# Fitting a minibinder to a Bacteroidota reactive intermediate/imine deaminase

A tyrosine set among prolines near the N-terminus marks the binding site on this target, a reactive intermediate/imine deaminase from Bacteroidota. The site is built mostly from loops, and the binder has three helices and 68 residues.

Target sequence: MSNKIPYSPSLKTNDLLFISGQVGIDPAISKLKNESFESELRQVMDNLLTELKAHGLSFQDLVSTVIYLKDMKQYTELNNVYGSYFNGTYPTRTCIAVTDLPVGASVEISGIAQLK

Starting binder: SVEEEEAKMKRELLAAINAGIAELERINGSKNAIERLKNLRELVEDSKPSAAPRLWHYYMGIMKEAFS

Predicted starting complex, target first:
């Protein structure tokens, strides 16, 4: 198979793991979980966790996230759902609205984690 | 141009998905993998060409699992 894709899903340095933006596609069925913003966001978080676990990490190891929203009206729901994945310590965060996201996504999240 | 490269990647991805389905059907491979590829094909067809690089990742994951 060609590896001509012009990005890495994640990239490890000496101290950090850089994780490409995740969208709410359920990899078990190859469909966007768009029944609601919450279901889509939870799938995004699950996909982030899959990348973290592949490197022996958890959400506690995240140091930075960037969140892209199609609609800032989702901001309060974002905070409630996203925030539930952290206990006491949050990564730094940028959250902005964008004109478009791939595959009809409503939310995309990228991150940087500290390696153990 | 970026648009031309993205359109080419979308066409190549659709061809790869179709070839993957055909091969799995030929060998009586995973029915789950075939269904995931068919779902992915629909997602690719319905998406702008700019989504193609990201959707290649899902294709590769399905194929790796199907032949591991």
């Amino acid at each position: 198979m060609s590896n001509k894709i012009p990005y890495s899903p994640s990239l490890k340095t000496n101290d950090l793991l850089f994780i490409s933006g995740q969208v709410g596609i359920d990899p078990a069925i190859s469909k966007l979980k768009n029944e609601s913003f919450e279901s889509e966001l939870r799938q995004v978080m699950d996909n982030l966790l899959t990348e973290l676990k592949a490197h022996g990490l958890s959400f506690q190891d995240l140091v930075s996230t960037v969140i892209y929203l199609k609609d800032m009206k989702q901001y309060t729901e974002l905070n409630n759902v996203y925030g539930s994945y952290f206990n006491g310590t949050y990564p730094t965060r940028t959250c902005i609205a964008v004109t478009d996201l791939p595959v009809g996504a409503s939310v995309e999240i990228s991150g940087i984690a500290q390696l153990k | 141009s970026v648009e031309e490269e993205e359109a080419k990647m979308k066409r190549e991805l659709l061809a790869a998905i179709n070839a993957g389905i055909a091969e799995l059907e030929r060998i009586n491979g995973s029915k789950n993998a075939i269904e995931r590829l068919k779902n992915l094909r629909e997602l690719v067809e319905d998406s702008k060409p700019s989504a193609a690089p990201r959707l290649w990742h899902y294709y590769m994951g399905i194929m790796k699992e199907a032949f591991s």

Binder helix 3 lies against that tyrosine, Tyr7, and its neighbours, while helix 2 follows the target loop from Ile25 to Lys31. Each candidate is made from, and compared with, the working design, the best so far. All structures and outcomes here are predicted, not measured.

## 1. N32I and P53V

N32I with P53V gives a poorer predicted binder. Binder Pro53, in helix 3, starts against target Pro6 and Tyr7, while Asn32 in helix 2 only grazes target Ala28. The candidate cannot be placed reliably, so neither substitution can be singled out, and both are dropped.

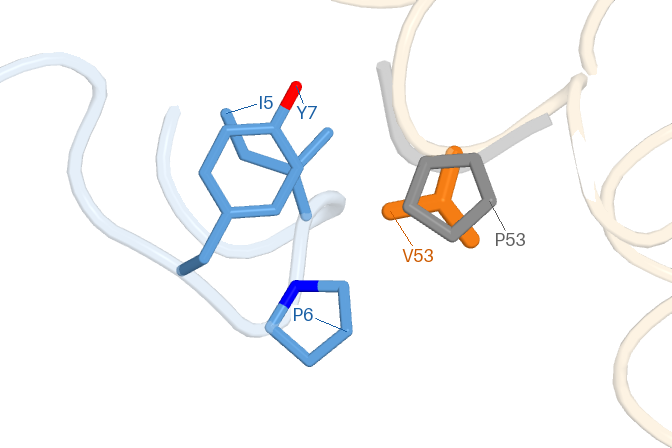
P53V beside target Ile5, Pro6 and Tyr7, with the old side chain gray, the new one orange and target residues blue. Here and below, any dashes link polar atoms that lie close in one sampled model; a bond that most other predictions lack is treated as absent in the text.

## 2. L55Y

With L55Y, the modelled interaction gets much weaker. Leu55 in binder helix 3 rests on target Val103, and the tyrosine version finds no dependable placement. A large, polar-tipped ring may not fit this nonpolar spot. The working design stands.

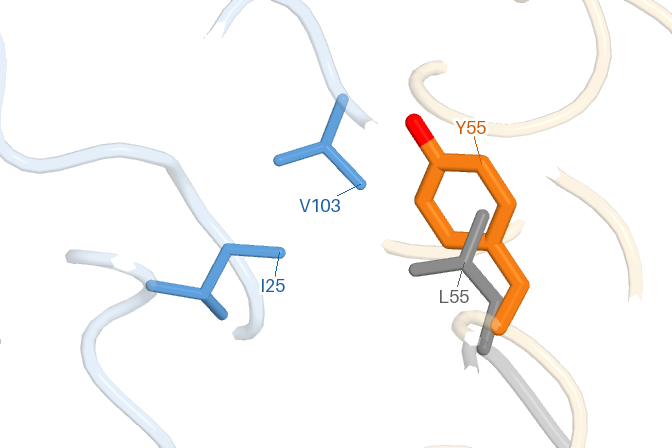
L55Y near target Ile25 and Val103.

## 3. A16V and L55P

The candidate carrying A16V and L55P is a far poorer predicted binder and is discarded. Ala16 in binder helix 1 only brushes target Met1. Proline could distort helix 3 and remove the leucine's contact with target Val103, but no trustworthy complex is available to check this.

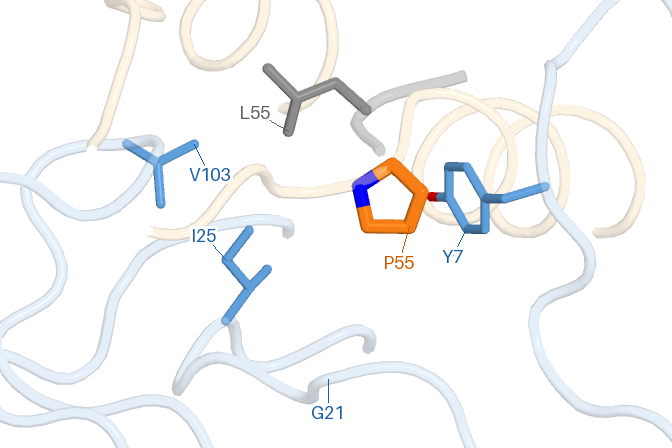
L55P overlaid on the working design's pose, with target Tyr7, Gly21, Ile25 and Val103.

## 4. L55I

L55I strengthens the modelled interaction and enters the working design. Isoleucine keeps the contact with target Val103. Binder Arg54 gains a hydrogen bond to the target's Gly21 backbone, though binder Met9, Arg36 and Pro53 lose contacts. A reshaped side chain of the same size may seat the helix better.

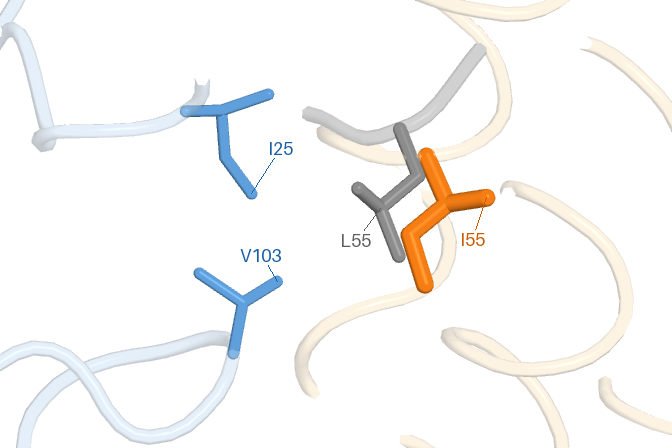
L55I with target Ile25 and Val103.

## 5. Y58H and M60L

Together, Y58H and M60L make a better predicted binder, and both are kept. In helix 3, His58 sits on target Ile25 as the tyrosine does, and position 60 still just skims target Ile5. Binder Leu40 now meets target Ser30, while binder His57 leaves Ile5. These shifts do not clearly explain the gain.

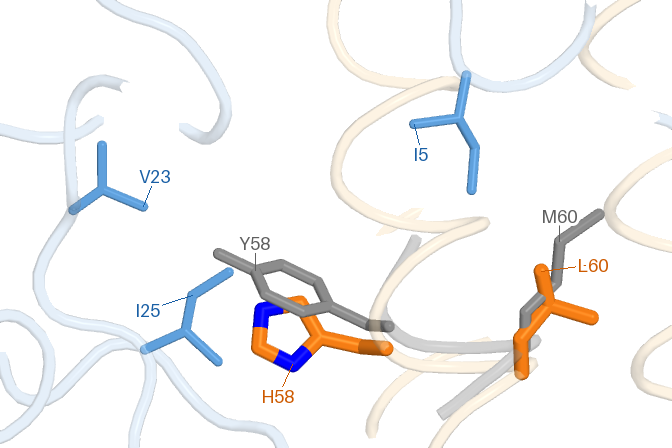
Y58H and M60L with target Ile5, Val23 and Ile25.

## 6. N32I and R54T

The modelled interaction gets weaker with N32I and R54T, so neither is retained. Binder Arg54 forms a salt bridge with target Glu108, bonds to the Gly21 backbone and lies against Val23 and Pro102. Threonine hardly reaches the surface and is probably too short, although Ile32 also gives up a faint contact with target Ala28.

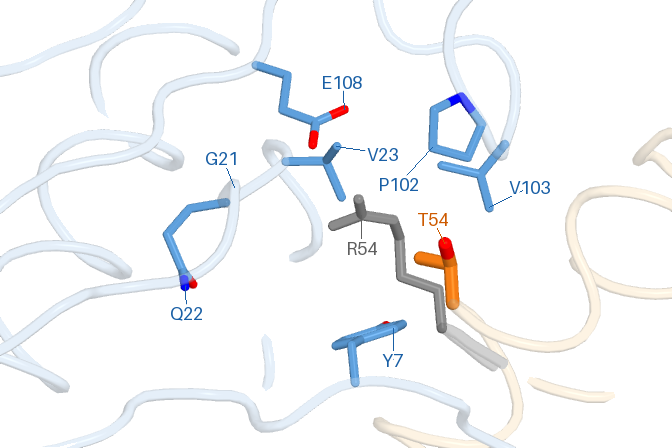
R54T among target Gly21, Val23, Pro102 and Glu108.

## 7. L43F and L60R

Combining L43F and L60R yields a much poorer predicted binder, which is set aside. Leu43 in binder helix 2 leans on target Val103, and binder Leu60 lightly touches target Ile5. Added bulk or charge could disturb these nonpolar contacts, but the candidate's position is too uncertain to tell.

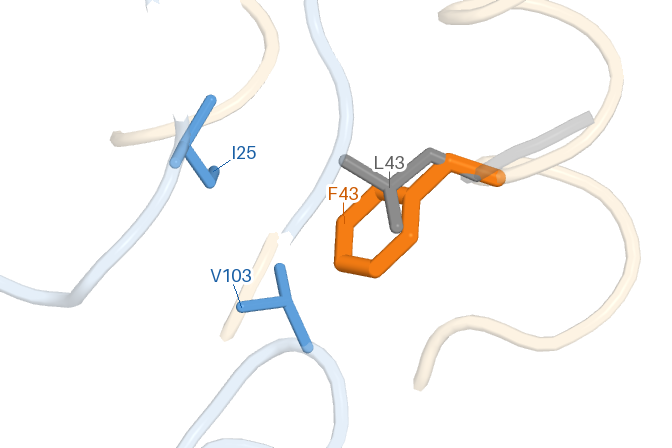
L43F overlaid on the working design's pose, with target Ile25 and Val103.

## 8. K48L

K48L alone makes the modelled interaction far weaker. Lys48, in the binder loop between helices 2 and 3, forms a salt bridge with target Asp100. Uncharged leucine scarcely meets that carboxylate, which suggests the charge pair matters greatly. Lysine stays.

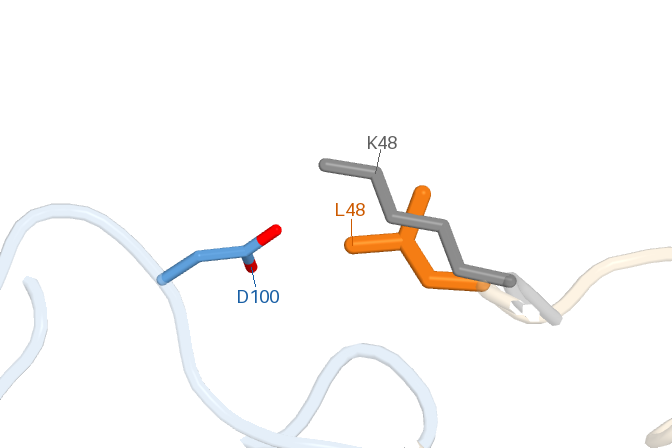
K48L opposite target Asp100.

## 9. R54M and H57Y

R54M with H57Y is a better predicted binder and becomes the working design. Met54 gives up the polar links to target Gly21 and Glu108, but keeps Val23 and Pro102 and adds Val103. Tyr57, like histidine, rests on target Pro9. Given the threonine candidate, reach may matter more than charge at binder position 54, though either substitution could supply the gain.

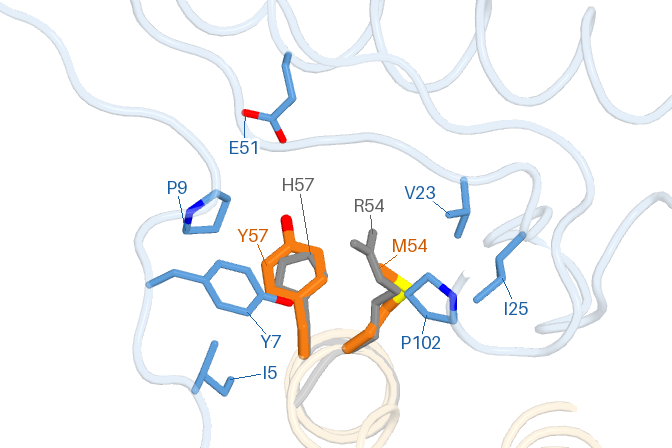
R54M and H57Y with target Pro9, Val23, Glu51 and Pro102.

## 10. M9I and V44A

After M9I and V44A, the modelled interaction gets stronger, and both carry forward. Neither position, in helices 1 and 2 respectively, contacts the target consistently before or after. The backbone of binder Arg36 regains a hydrogen bond to target Ser30, and binder Met54 reaches target Ile25, so the effect may be indirect.

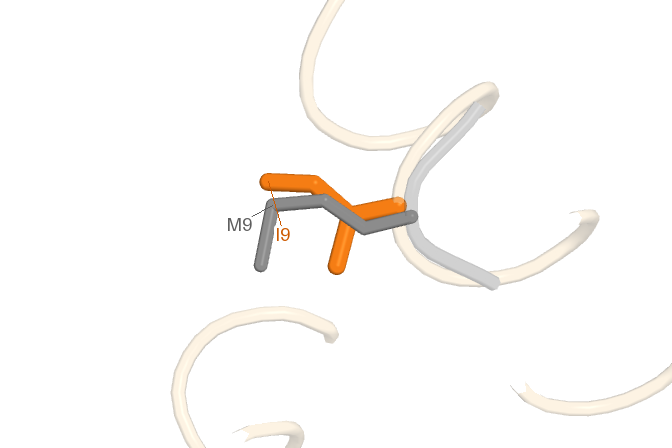
M9I, with no target residue close enough to draw.

## 11. L40F and P53M

L40F plus P53M produces a far poorer predicted binder. In the working design, which stands, Leu40 meets target Ser30 and Pro53 meets target Pro6 and Tyr7. The larger replacements may crowd these loops, but no reliable complex emerges.

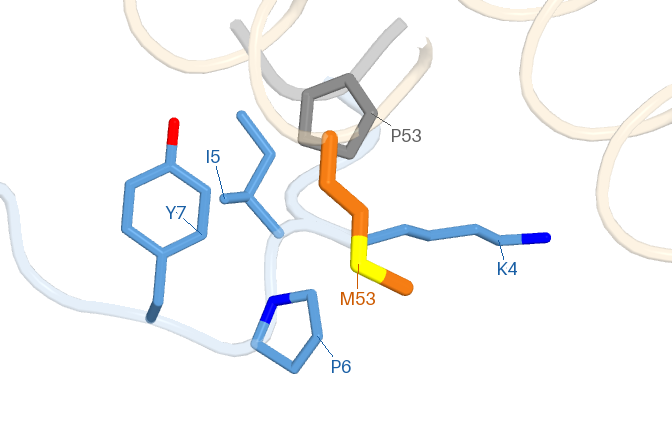
P53M beside target Lys4, Ile5, Pro6 and Tyr7.

## 12. E12Q and N39Q

E12Q and N39Q sharply weaken the modelled interaction and are dropped. In binder helix 1, Gln12 reduces a salt bridge with target Lys4 to a hydrogen bond. In helix 2, the longer Gln39 still touches target Ser30 and Lys31 but loses the bond to the Ile29 backbone. Binder Arg36 also leaves Ile29. Either substitution could be responsible.

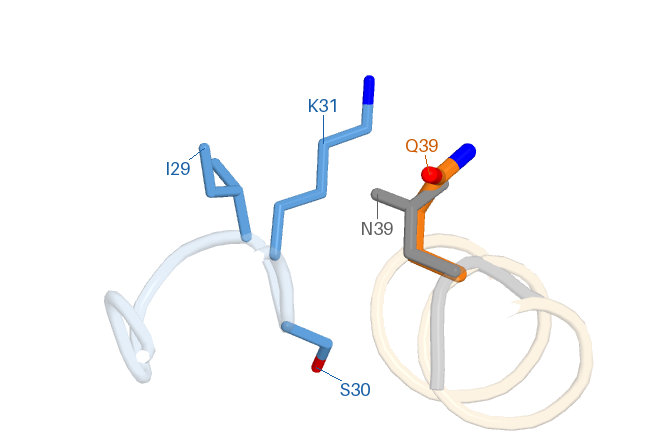
N39Q along target Ile29, Ser30 and Lys31.

## 13. L40K and S47Q

With L40K and S47Q, the candidate is a much poorer predicted binder and goes no further. Binder Leu40 lies on target Ser30, and Ser47 in the binder loop grazes target Val103. Without a credible placement for the candidate, the cause remains open.

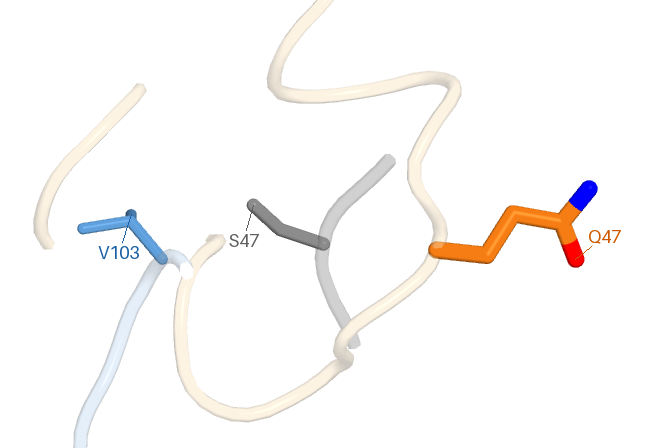
S47Q overlaid on the working design's pose, near target Val103.

## 14. L40N and Y57F

L40N and Y57F weaken the modelled interaction, and neither is kept. Asn40 trades packing on target Ser30 for a hydrogen bond, while binder Arg36 loses its own bond to that serine. Phe57 retains target Pro9 but lacks the hydroxyl that bonds to target Glu51. The new bond apparently does not repay the losses.

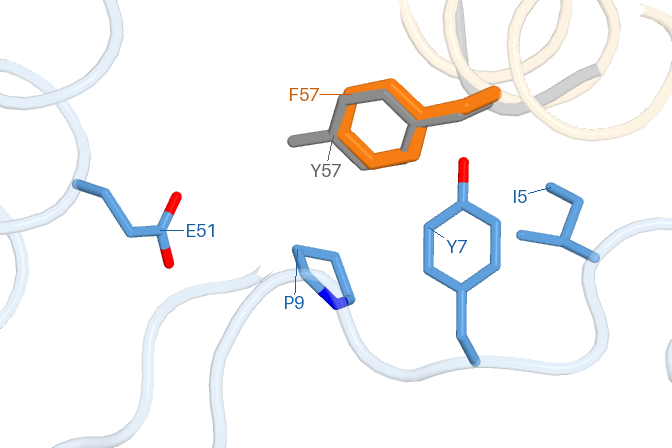
Y57F with target Ile5, Tyr7, Pro9 and Glu51.

## 15. P53A and W56M

The pair P53A and W56M makes a far poorer predicted binder and is discarded. Ala53 only brushes target Pro6 and Tyr7. Met56 keeps target Met1 and Ile5 but loses Lys4, whose salt bridge to binder Glu12 also disappears. Despite some new contacts nearby, the two rings probably cover the target's N-terminal segment better.

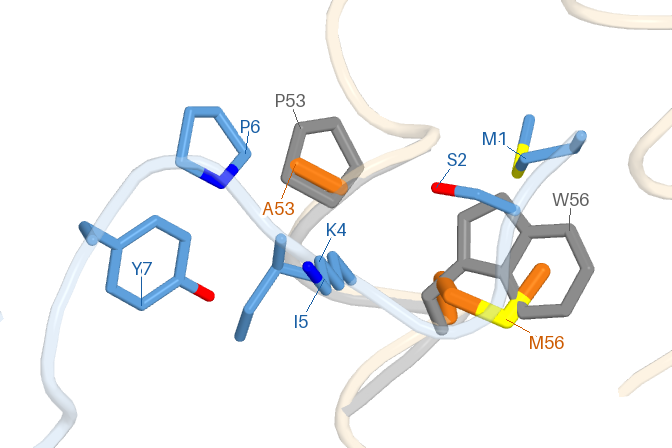
W56M and P53A along target Met1, Lys4, Ile5, Pro6 and Tyr7.

## 16. I62M

The modelled interaction gets much weaker with I62M, so isoleucine stays. At this helix 3 position, both side chains only skim target Ser30, and the contacts do not explain the drop.

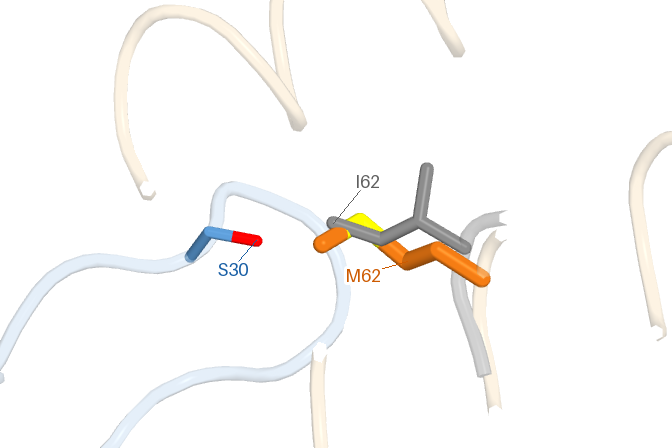
I62M near target Ser30.

## 17. E12Y and H58E

E12Y with H58E gives a much poorer predicted binder, leaving the working design unchanged. The substitutions remove the acid paired with target Lys4 and put a charge where histidine meets target Ile25. Both are plausibly costly, though the candidate cannot be positioned with confidence.

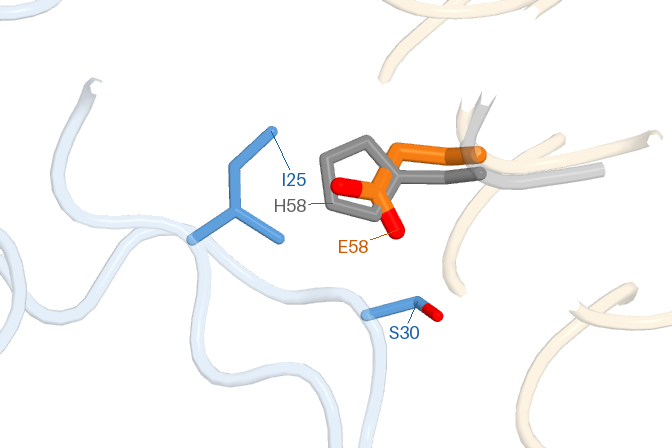
H58E with target Ile25 and Ser30.

## 18. L43F

On its own, L43F makes the modelled interaction far weaker and is not kept. Phenylalanine retains target Ile25 and Val103 and adds Lys31 and Leu32. However, binder Arg36 loses its bond to target Ser30, and binder Met54 leaves Ile25. The ring may displace its neighbours, which could also account for candidate 7.

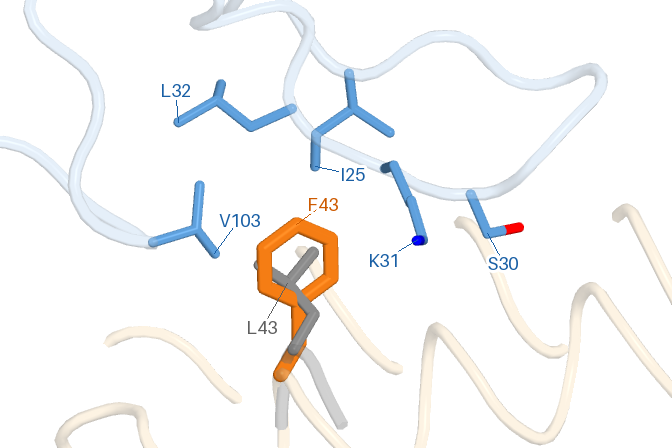
L43F among target Ile25, Ser30, Lys31, Leu32 and Val103.

## What the predictions favor

Candidate 10 is the best overall, carrying M9I, V44A, R54M, L55I, H57Y, Y58H and M60L. It is a far better predicted binder than the start, with a confidently modelled interface.

Final binder: SVEEEEAKIKRELLAAINAGIAELERINGSKNAIERLKNLRELAEDSKPSAAPMIWYHYLGIMKEAFS

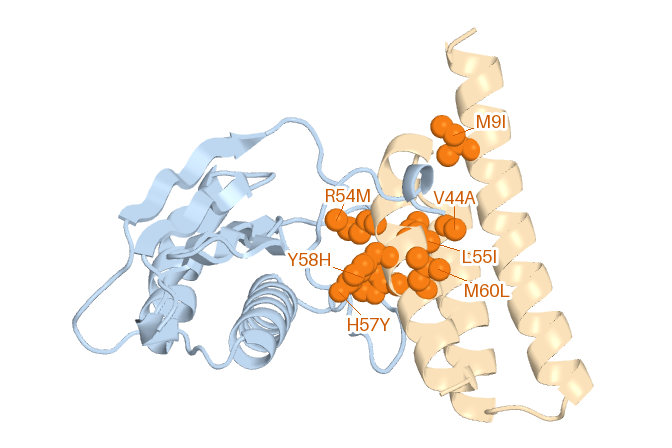
The final complex, with the target pale blue, the binder pale orange and side chains that differ from the start as orange spheres.

The predictions favor well-fitted nonpolar side chains over target Val23, Ile25, Pro102 and Val103: binder Leu43, Met54 and Ile55, with His58 alongside. At the target's N-terminal segment they favor rings, namely binder Pro53, Trp56 and Tyr57, whose hydroxyl also reaches target Glu51. Binder Arg36 and Asn39 bond to the backbone of target Pro27 and Ile29, and binder Leu40 covers target Ser30. Complementary charges pair binder Lys48 with target Asp100 and binder Glu12 with target Lys4.

Single substitutions argue against phenylalanine at binder position 43, tyrosine at 55, methionine at 62 and removing the charge at 48. The other preferences rest on contacts and paired substitutions and are less certain. Overall, the predictions favor keeping the charge pairs and backbone bonds and avoiding extra bulk against the nonpolar patch, even when that bulk adds contacts.